The target is a bacterial redoxin domain-containing protein.

Target sequence: MRWQLVYLLRDFIVAPHTFIKPKAVATAAPAELGARVPELPTRKPDRAAVIAFLRHVGCPFAEATVRNLVALAEQHPTIDFIAVTHSADRPSHRWCQAFGGPGRVAIVSDPDRAYYAAWGVGLSDRRHFAGPDSLAALRRLLDDGIHNRWASGNRWQPAASFAVDPAGVLRWRHLPRHAGDVPPLDEAIAALTPRLPRQ

Starting minibinder: MSDEELARQYEEYFRETLALFDEWGAVLRRLFPGVPPKEIDELIERAKRAIARLRAEFRRARREGRERARERLERLLRRLR

Computed backbone of the complex, before any changes:
Amino acid sequence: MRWQLVYLLRDFIVAPHTFIKPKAVATAAPAELGARVPELPTRKPDRAAVIAFLRHVGCPFAEATVRNLVALAEQHPTIDFIAVTHSADRPSHRWCQAFGGPGRVAIVSDPDRAYYAAWGVGLSDRRHFAGPDSLAALRRLLDDGIHNRWASGNRWQPAASFAVDPAGVLRWRHLPRHAGDVPPLDEAIAALTPRLPRQ
Amino acid sequence: MSDEELARQYEEYFRETLALFDEWGAVLRRLFPGVPPKEIDELIERAKRAIARLRAEFRRARREGRERARERLERLLRRLR
């Protein structure tokens, strides 16, 4: 456990640039349930999609989310899975390869954070990523063997997740309370796969 | 972002991080109960000294030019890995 604490403190020293608050982008309100969602690359008409806007490349919470997306994509071939990063395309794919690759998950690179802003995902405060709730969540994730990797992007960009039906209508969303509030993607799947009526 | 605004953001970062580490002591002692509290405090103090050193290097490099400051900091960070 001591080495995990050292890794946590080390990031402030070796990657200080990721802690610099970036310039804000004019950010829309997040779509409400039942509303049509903004456009997003790789989303296809007439198909349901689960979309995860990620924290920075290298974040253990982002890694946990992508691992879950990869597993769910294998289980649900009729649903498309999309992860959005705010790093360049090559670093984003290289990062995913470090823990097994993206599988069927489409990786959308948004270094200007234009899609984040269009979907209503603006910048957080410092407590979101440096507060006690996020530290407690990180401690638990480190116990599972998921740790910080080389970071790119910025720590101020929070995650957000959305489930969109084939008509482009928002059926579920998750806006994290803190950086470690990893999206419960089983709920996204449930929102897109209603129970069949009995005959 | 201007060179002066970026420099202000880094000064704010250094100041806020030192204050954050002061506040983190109690939280980290609770979250890492298998680590003796004195060892947690020593790690925090070492991290604070490293932040203070980076701040001093940043201020020196800033006097020599913003572009050289970025390059110098990146080289220092690579050596600390």
């Amino acid at each position: 456990m001591r080495w995990q604490l050292v890794y946590l403190l080390r990031d402030f020293i070796v990657a200080p640039h990721t802690f610099i608050k970036p310039k804000a982008v004019a950010t829309a309100a997040p779509a409400e349930l039942g509303a049509r969602v903004p456009e997003l690359p790789t989303r296809k008409p007439d198909r349901a999609a689960v979309i995860a806007f990620l924290r920075h490349v290298g974040c253990p919470f982002a890694e946990a989310t992508v691992r879950n997306l990869v597993a769910l994509a294998e289980q649900h071939p009729t649903i498309d899975f999309i992860a959005v990063t705010h790093s360049a395309d090559r670093p984003s794919h290289r990062w995913c390869q470090a823990f097994g690759g993206p599988g069927r998950v489409a990786i959308v690179s948004d270094p200007d954070r234009a899609y984040y802003a269009a979907w209503g995902v603006g910048l957080s405060d410092r407590r979101h990523f440096a507060g006690p709730d996020s530290l407690a969540a990180l401690r638990r994730l480190l116990d599972d063997g998921i740790h910080n990797r080389w970071a790119s992007g910025n720590r101020w960009q929070p995650a957000a997740s959305f489930a969109v039906d084939p008509a482009g209508v928002l059926r579920w969303r998750h806006l994290p309370r803190h950086a470690g509030d990893v999206p419960p993607l089983d709920e996204a799947i449930a929102a897109l796969t209603p129970r069949l009526p009995r005959q | 972002m201007s060179d002066e605004e970026l420099a202000r953001q880094y000064e704010e970062y250094f100041r806020e991080t030192l204050a954050l580490f002061d506040e983190w002591g109690a939280v980290l002692r609770r979250l890492f109960p298998g680590v003796p509290p004195k060892e947690i405090d020593e790690l925090i103090e070492r991290a604070k000294r490293a932040i203070a050193r980076l701040r001093a290097e940043f201020r020196r490099a800033r006097r020599e030019g913003r572009e050289r400051a970025r390059e110098r900091l990146e080289r220092l960070l690579r050596r600390l890995r």

All structures here are modeled, so every effect on binding is a prediction rather than a measurement.

## Trial 1

Problem: Is the pair L28Q and A50L predicted to be harmful or helpful to the complex?

Solution: Very harmful. In the starting design, binder Leu28 (helix 1) rests against target Leu5 and Leu8, and Ala50 (helix 2) against target Ile13. The variant has no reliable bound pose. Polar glutamine probably suits the leucine patch poorly, though either mutation could be responsible. The start remains the working design.

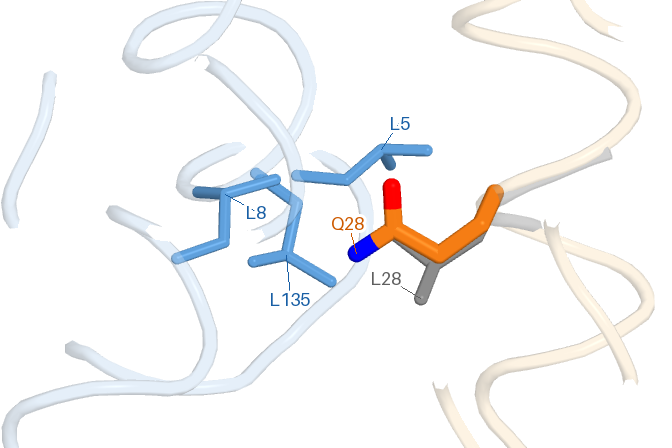
L28Q beside target Leu5, Leu8 and Leu135, with the old side chain gray, the new one orange and target residues blue. In every panel, a dashed line is a polar contact in that particular model; the text follows the consensus of the predictions, so the two can differ.

## Trial 2

Problem: Rate T17G with R81Y for predicted binding: helps, hurts, or neutral?

Solution: Hurts badly. Binder Thr17 in helix 1 grazes target Phe12, a contact glycine gives up. At the binder's tail, Arg81 lies against target Trp150, whereas Tyr81 meets target Arg10. Binder Glu39 also loses its salt bridge to target Arg2. Glycine may loosen the helix, but its effect is not isolated. Neither mutation is kept.

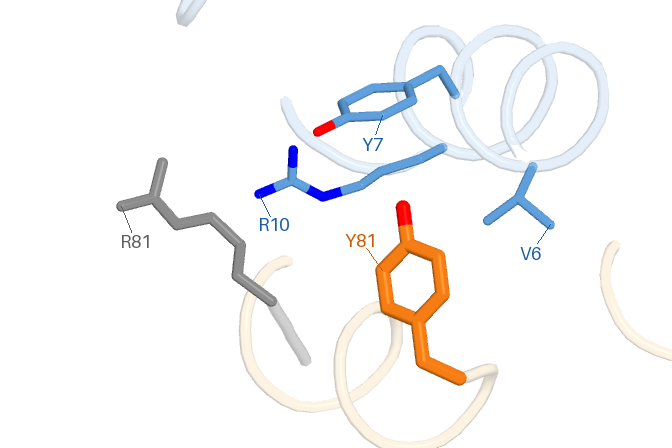
R81Y with target Val6, Tyr7 and Arg10, the old binder overlaid on the new pose.

## Trial 3

Problem: For the T17A and L73V variant, which way does predicted binding move, if at all?

Solution: Sharply downward. Binder Ala17 lacks threonine's light touch on target Phe12, and Leu43 parts from target Arg2. Position 73 in helix 2 has no lasting target contact with either side chain. These small changes hardly explain the drop, though valine's weaker helix preference might contribute. Both mutations are discarded.

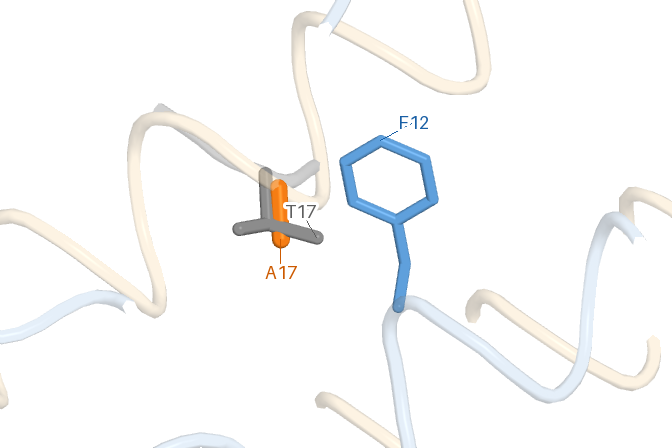
T17A beside target Phe12.

## Trial 4

Problem: Does L20A with A50K sacrifice predicted binding strength?

Solution: Yes, a great deal. Binder Leu20 in helix 1 covers target Phe12 and Ala130, while the shorter alanine only brushes target Arg126. Binder Lys50 still meets target Ile13, but brings a charge to a nonpolar surface. Lost hydrophobic coverage and that charge are both plausible causes. The working design is unchanged.

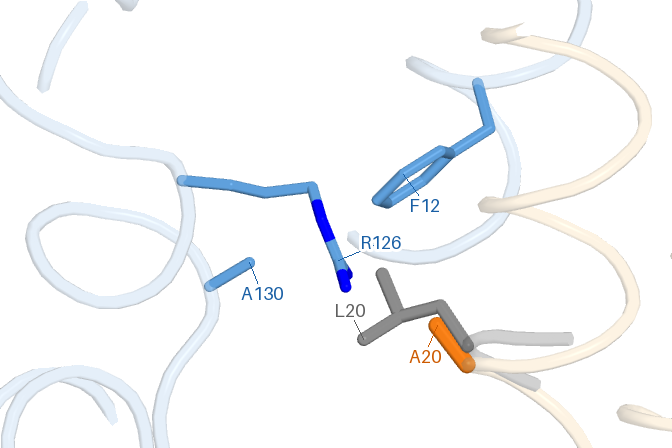
L20A with target Phe12, Arg126 and Ala130.

## Trial 5

Problem: In the model, are F21I and L54V together harmful or helpful to the complex?

Solution: Strongly harmful. Binder Phe21 in helix 1 spans target Leu9 and Phe12, but isoleucine reaches only Phe12. In helix 2, Val54 loses leucine's faint contact with target Ile13. Both side chains shrink, which likely leaves this hydrophobic stretch underfilled. The pair is dropped.

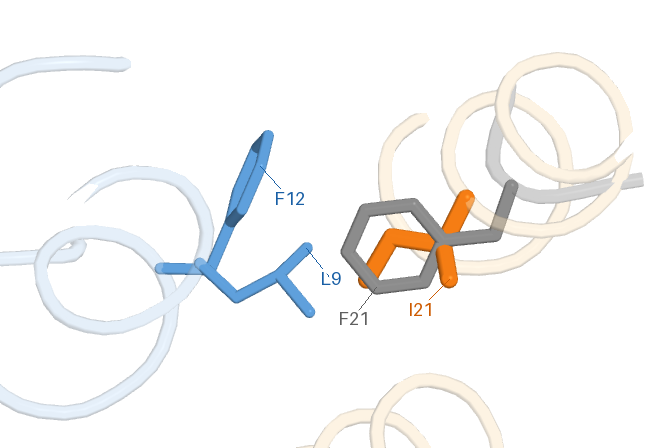
F21I with target Leu9 and Phe12.

## Trial 6

Problem: Rate the expected effect of I44L on binding: helps, hurts, or neutral?

Solution: Helps. Binder Ile44 in helix 2 only skims target Leu9, whereas leucine settles against it. Binder Val35 also gains contact with target Leu5. Leucine is the same size but branches farther from the backbone, which seems to fit better here. I44L enters the working design.

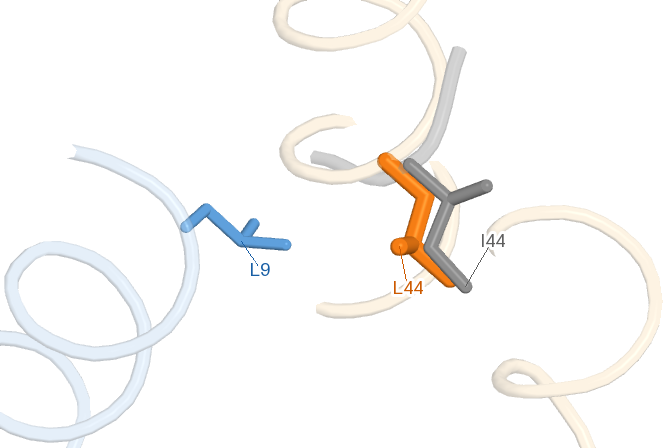
I44L beside target Leu9.

## Trial 7

Problem: For the A47L variant, indicate the direction of any change in predicted binding.

Solution: Steeply downward. Binder Ala47 in helix 2 lightly touches target Leu9 and Ile13. Leucine presses against Leu9, and helix 1 contacts rearrange: binder Met1, Leu6 and Tyr10 gain some, while Tyr13 loses packing against target Phe12 and Ile20, and Trp24 against Leu8. The extra bulk probably disturbs how the binder sits. Ala47 stays.

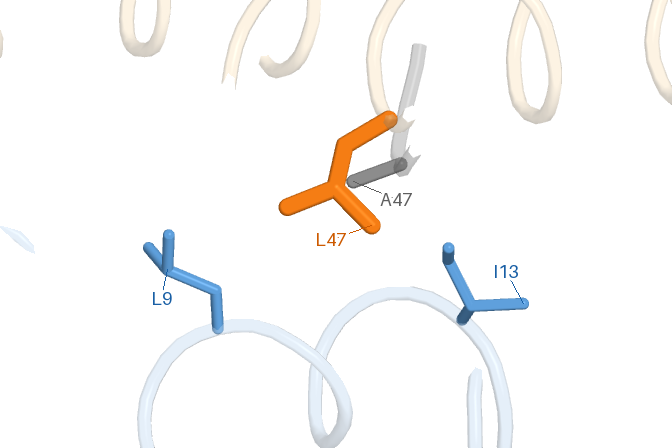
A47L with target Leu9 and Ile13.

## Trial 8

Problem: Are W24H and F32R together expected to sacrifice binding strength?

Solution: Yes, severely. Binder Trp24 in helix 1 contacts target Leu8, Leu9, Phe12, Ala130 and Leu135, and hydrogen-bonds to the Ala130 backbone. Binder Phe32, in the loop between the helices, lies against target Met1, Gln4, Leu5 and Arg139. The variant yields no trustworthy pose. Histidine is smaller and more polar, and arginine would put like charge near Arg139, so either could be at fault. Both are rejected.

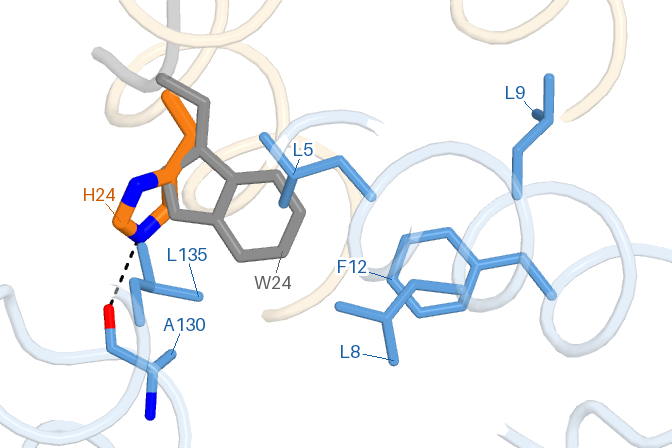
W24H among target Leu5, Leu8, Leu9, Phe12, Ala130 and Leu135.

## Trial 9

Problem: Is A50N predicted to be harmful or helpful to the complex?

Solution: Neither; roughly neutral. Binder Asn50 in helix 2 touches target Ile13 just as alanine does, with minor gains and losses elsewhere. The position evidently tolerates a modest polar side chain, although this does not clear the longer leucine and lysine tried earlier. The working design keeps Ala50.

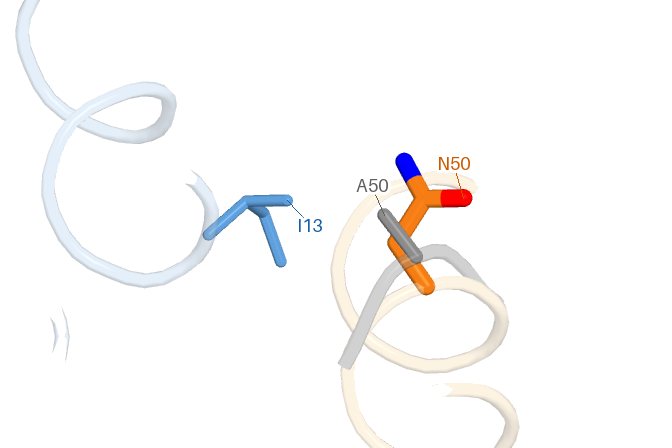
A50N beside target Ile13.

## Trial 10

Problem: Rate I40K with A47L for modeled binding: helps, hurts, or neutral?

Solution: Hurts greatly. In helix 2, binder residue 40 only grazes target Leu5, whether isoleucine or lysine. Leu47 again presses against target Leu9, and binder Tyr13 again loses target Ile20. A47L causes a large predicted loss by itself, so little can be concluded about the lysine. Neither is adopted.

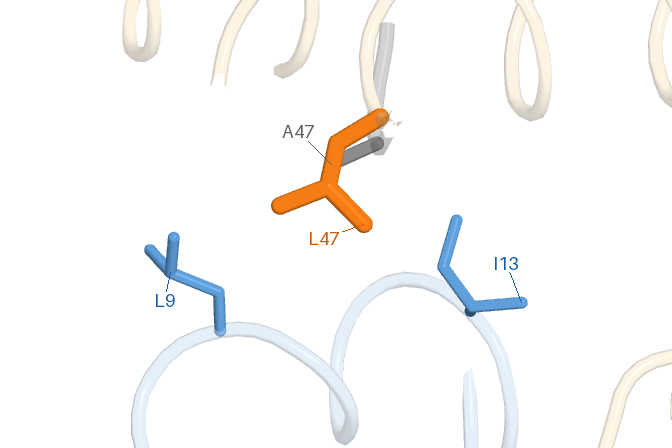
A47L with target Leu9 and Ile13.

## Trial 11

Problem: For the T17L and F21H variant, indicate the direction of any change in computed binding.

Solution: Far downward. In helix 1, binder Leu17 preserves threonine's contact with target Phe12. His21, however, loses Phe12 and scarcely reaches target Leu9, both of which phenylalanine covers. Binder Tyr13 and Leu20 also lose packing against Phe12. Together with trial 5, this suggests that position 21 needs a large nonpolar ring, though both tests include a second mutation. The pair is set aside.

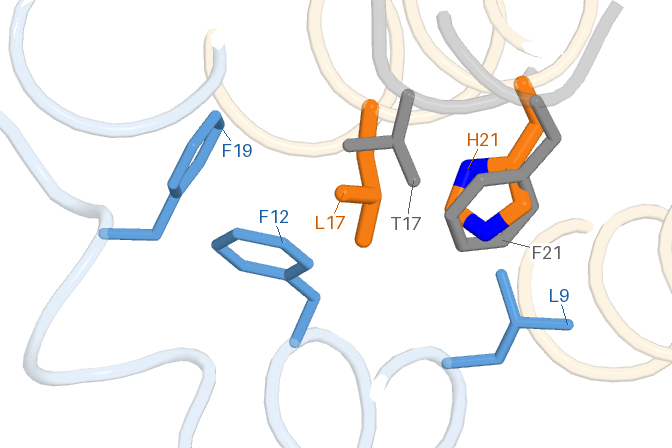
T17L and F21H with target Leu9, Phe12 and Phe19.

## Trial 12

Problem: Does L28I with I40T sacrifice predicted binding strength?

Solution: No, strength is about the same. Binder Ile28 in helix 1 retains leucine's contacts with target Leu5 and Leu8. Thr40 in helix 2 sits against Leu5, which isoleucine only brushes. Position 28 apparently accepts another branched hydrophobic residue, and position 40 a smaller, more polar one. With no clear gain, neither is carried forward.

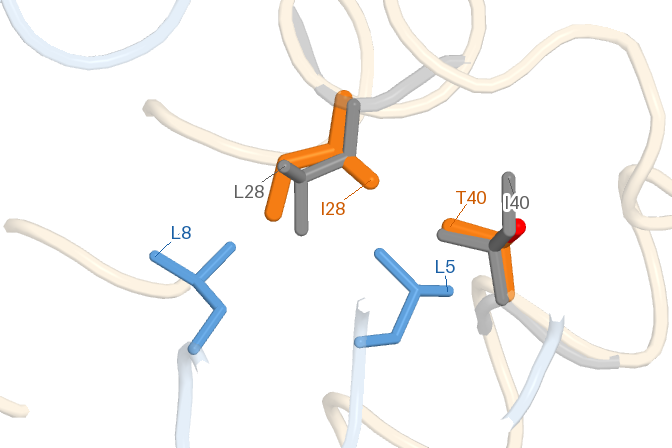
L28I and I40T with target Leu5 and Leu8.

## Trial 13

Problem: Are V35L and L43E together predicted to be harmful or helpful to the complex?

Solution: Helpful. In the binder's loop, Leu35 keeps valine's contacts with target Met1 and Leu5 and adds Arg2. In helix 2, Leu43 touches only target Leu5, whereas Glu43 lies along Arg2, Leu5 and Val6 and forms a salt bridge with Arg2. Contacts along helix 1 shift as well. Charge pairing and the longer loop side chain may both contribute, but their shares cannot be separated. Both join I44L in the working design.

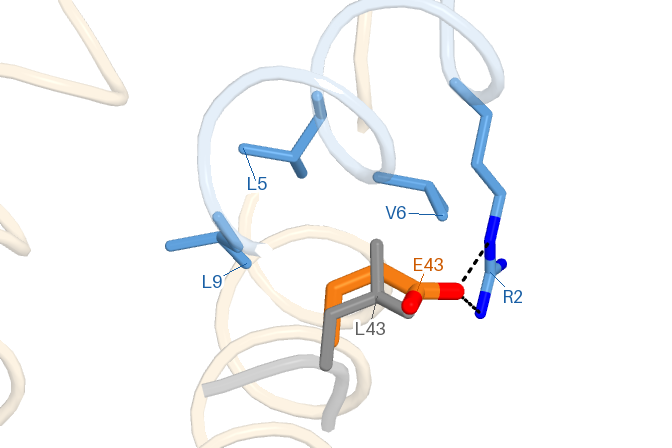
L43E with target Arg2, Leu5, Val6 and Leu9.

## Trial 14

Problem: Rate L31I for predicted binding: helps, hurts, or neutral?

Solution: Neutral. Near the end of helix 1, both binder side chains contact target Leu135 and Ala136, and isoleucine also touches Arg139. The hydrogen bond to Arg139 comes from the binder's backbone and survives the swap. Either hydrophobic shape seems adequate, and Leu31 stays.

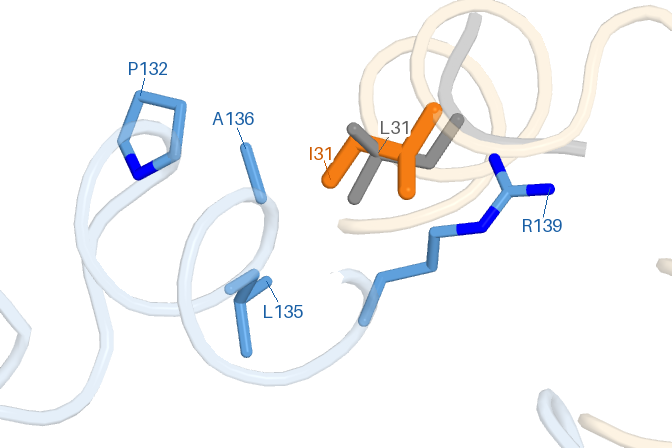
L31I with target Pro132, Leu135, Ala136 and Arg139.

## Trial 15

Problem: For the E12F and F32V variant, which way does expected binding move, if at all?

Solution: Downward, by a wide margin. Binder Glu12 in helix 1 faintly touches target Lys21 and Arg126, whereas phenylalanine meets target Trp156. In the binder's loop, Phe32 covers target Gln4, Leu5, Leu8 and Arg139, but valine reaches only Met1. Binder Glu42 loses a salt bridge to target Arg2, while Glu23 gains one to Arg126. Losing the loop's ring is a plausible cause, though not isolated. Neither mutation is retained.

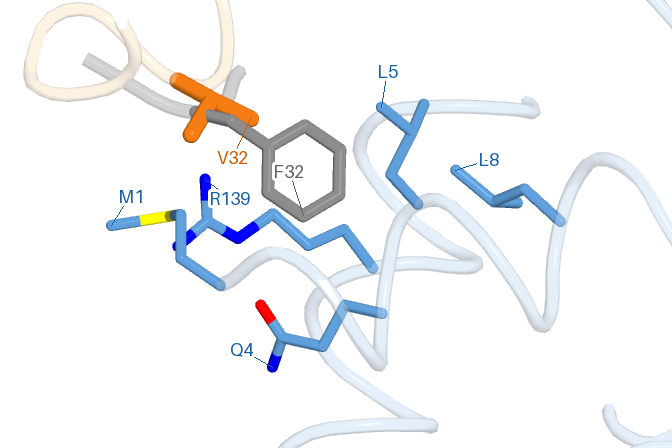
F32V with target Met1, Gln4, Leu5, Leu8 and Arg139.

## Trial 16

Problem: Does Q9E with Y13F sacrifice modeled binding strength?

Solution: Yes, heavily. In helix 1, binder Gln9 hydrogen-bonds to the backbone of target Lys21, and Tyr13 to that of target Phe12. Both bonds vanish. Glu9 touches only target Ile20, while the new phenylalanine contacts target Phe12, Pro16, Phe19 and Ile20. Neither new side chain can donate a hydrogen bond, and the ring's added packing apparently fails to compensate. Both mutations are discarded.

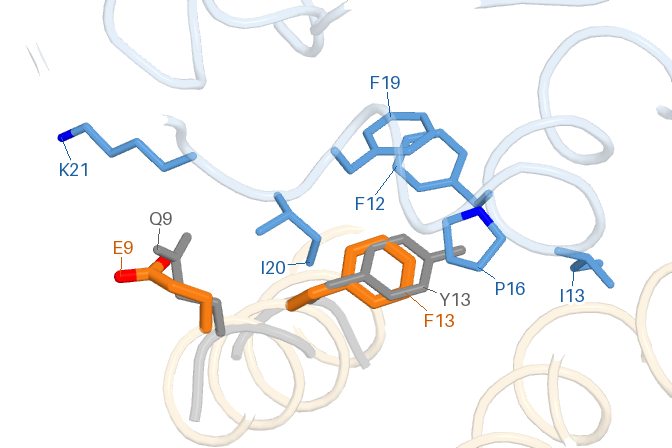
Y13F and Q9E with target Phe12, Ile13, Pro16, Phe19, Ile20 and Lys21.

## What the predictions favor

The best design overall carries V35L, L43E and I44L. It has a confidently modeled interface and is predicted to bind far better than the start.

Final sequence: MSDEELARQYEEYFRETLALFDEWGAVLRRLFPGLPPKEIDEELERAKRAIARLRAEFRRARREGRERARERLERLLRRLR

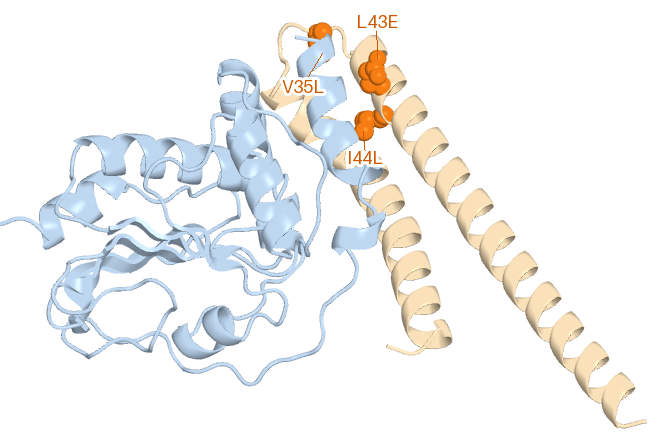
The final complex, with the target pale blue, the binder pale orange and side chains that differ from the start as orange spheres.

The predictions favor broad hydrophobic coverage of target Leu5, Leu8, Leu9, Phe12 and Ile13, extending to Ala130 and Leu135. Binder Phe21, Trp24 and Phe32 supply large rings, supported by Leu20 and by leucine or isoleucine at 28 and 31. Leucine is preferred at 44, although its Leu9 contact is not evident in the final model.

Around target Arg2, the favored arrangement combines binder Leu35 with acidic Glu39, Glu42 and Glu43. Toward the other end, binder Gln9 and Tyr13 provide hydrogen bonds to the target backbone. Binder positions 40 and 50 tolerate modest polar residues.

The clearest thing to avoid is extra bulk at binder position 47, where alanine is favored over leucine. The models also argue against shrinking the aromatic residues or making them polar, removing the hydrogen-bond donors, and replacing Thr17, although those warnings all rest on paired mutations.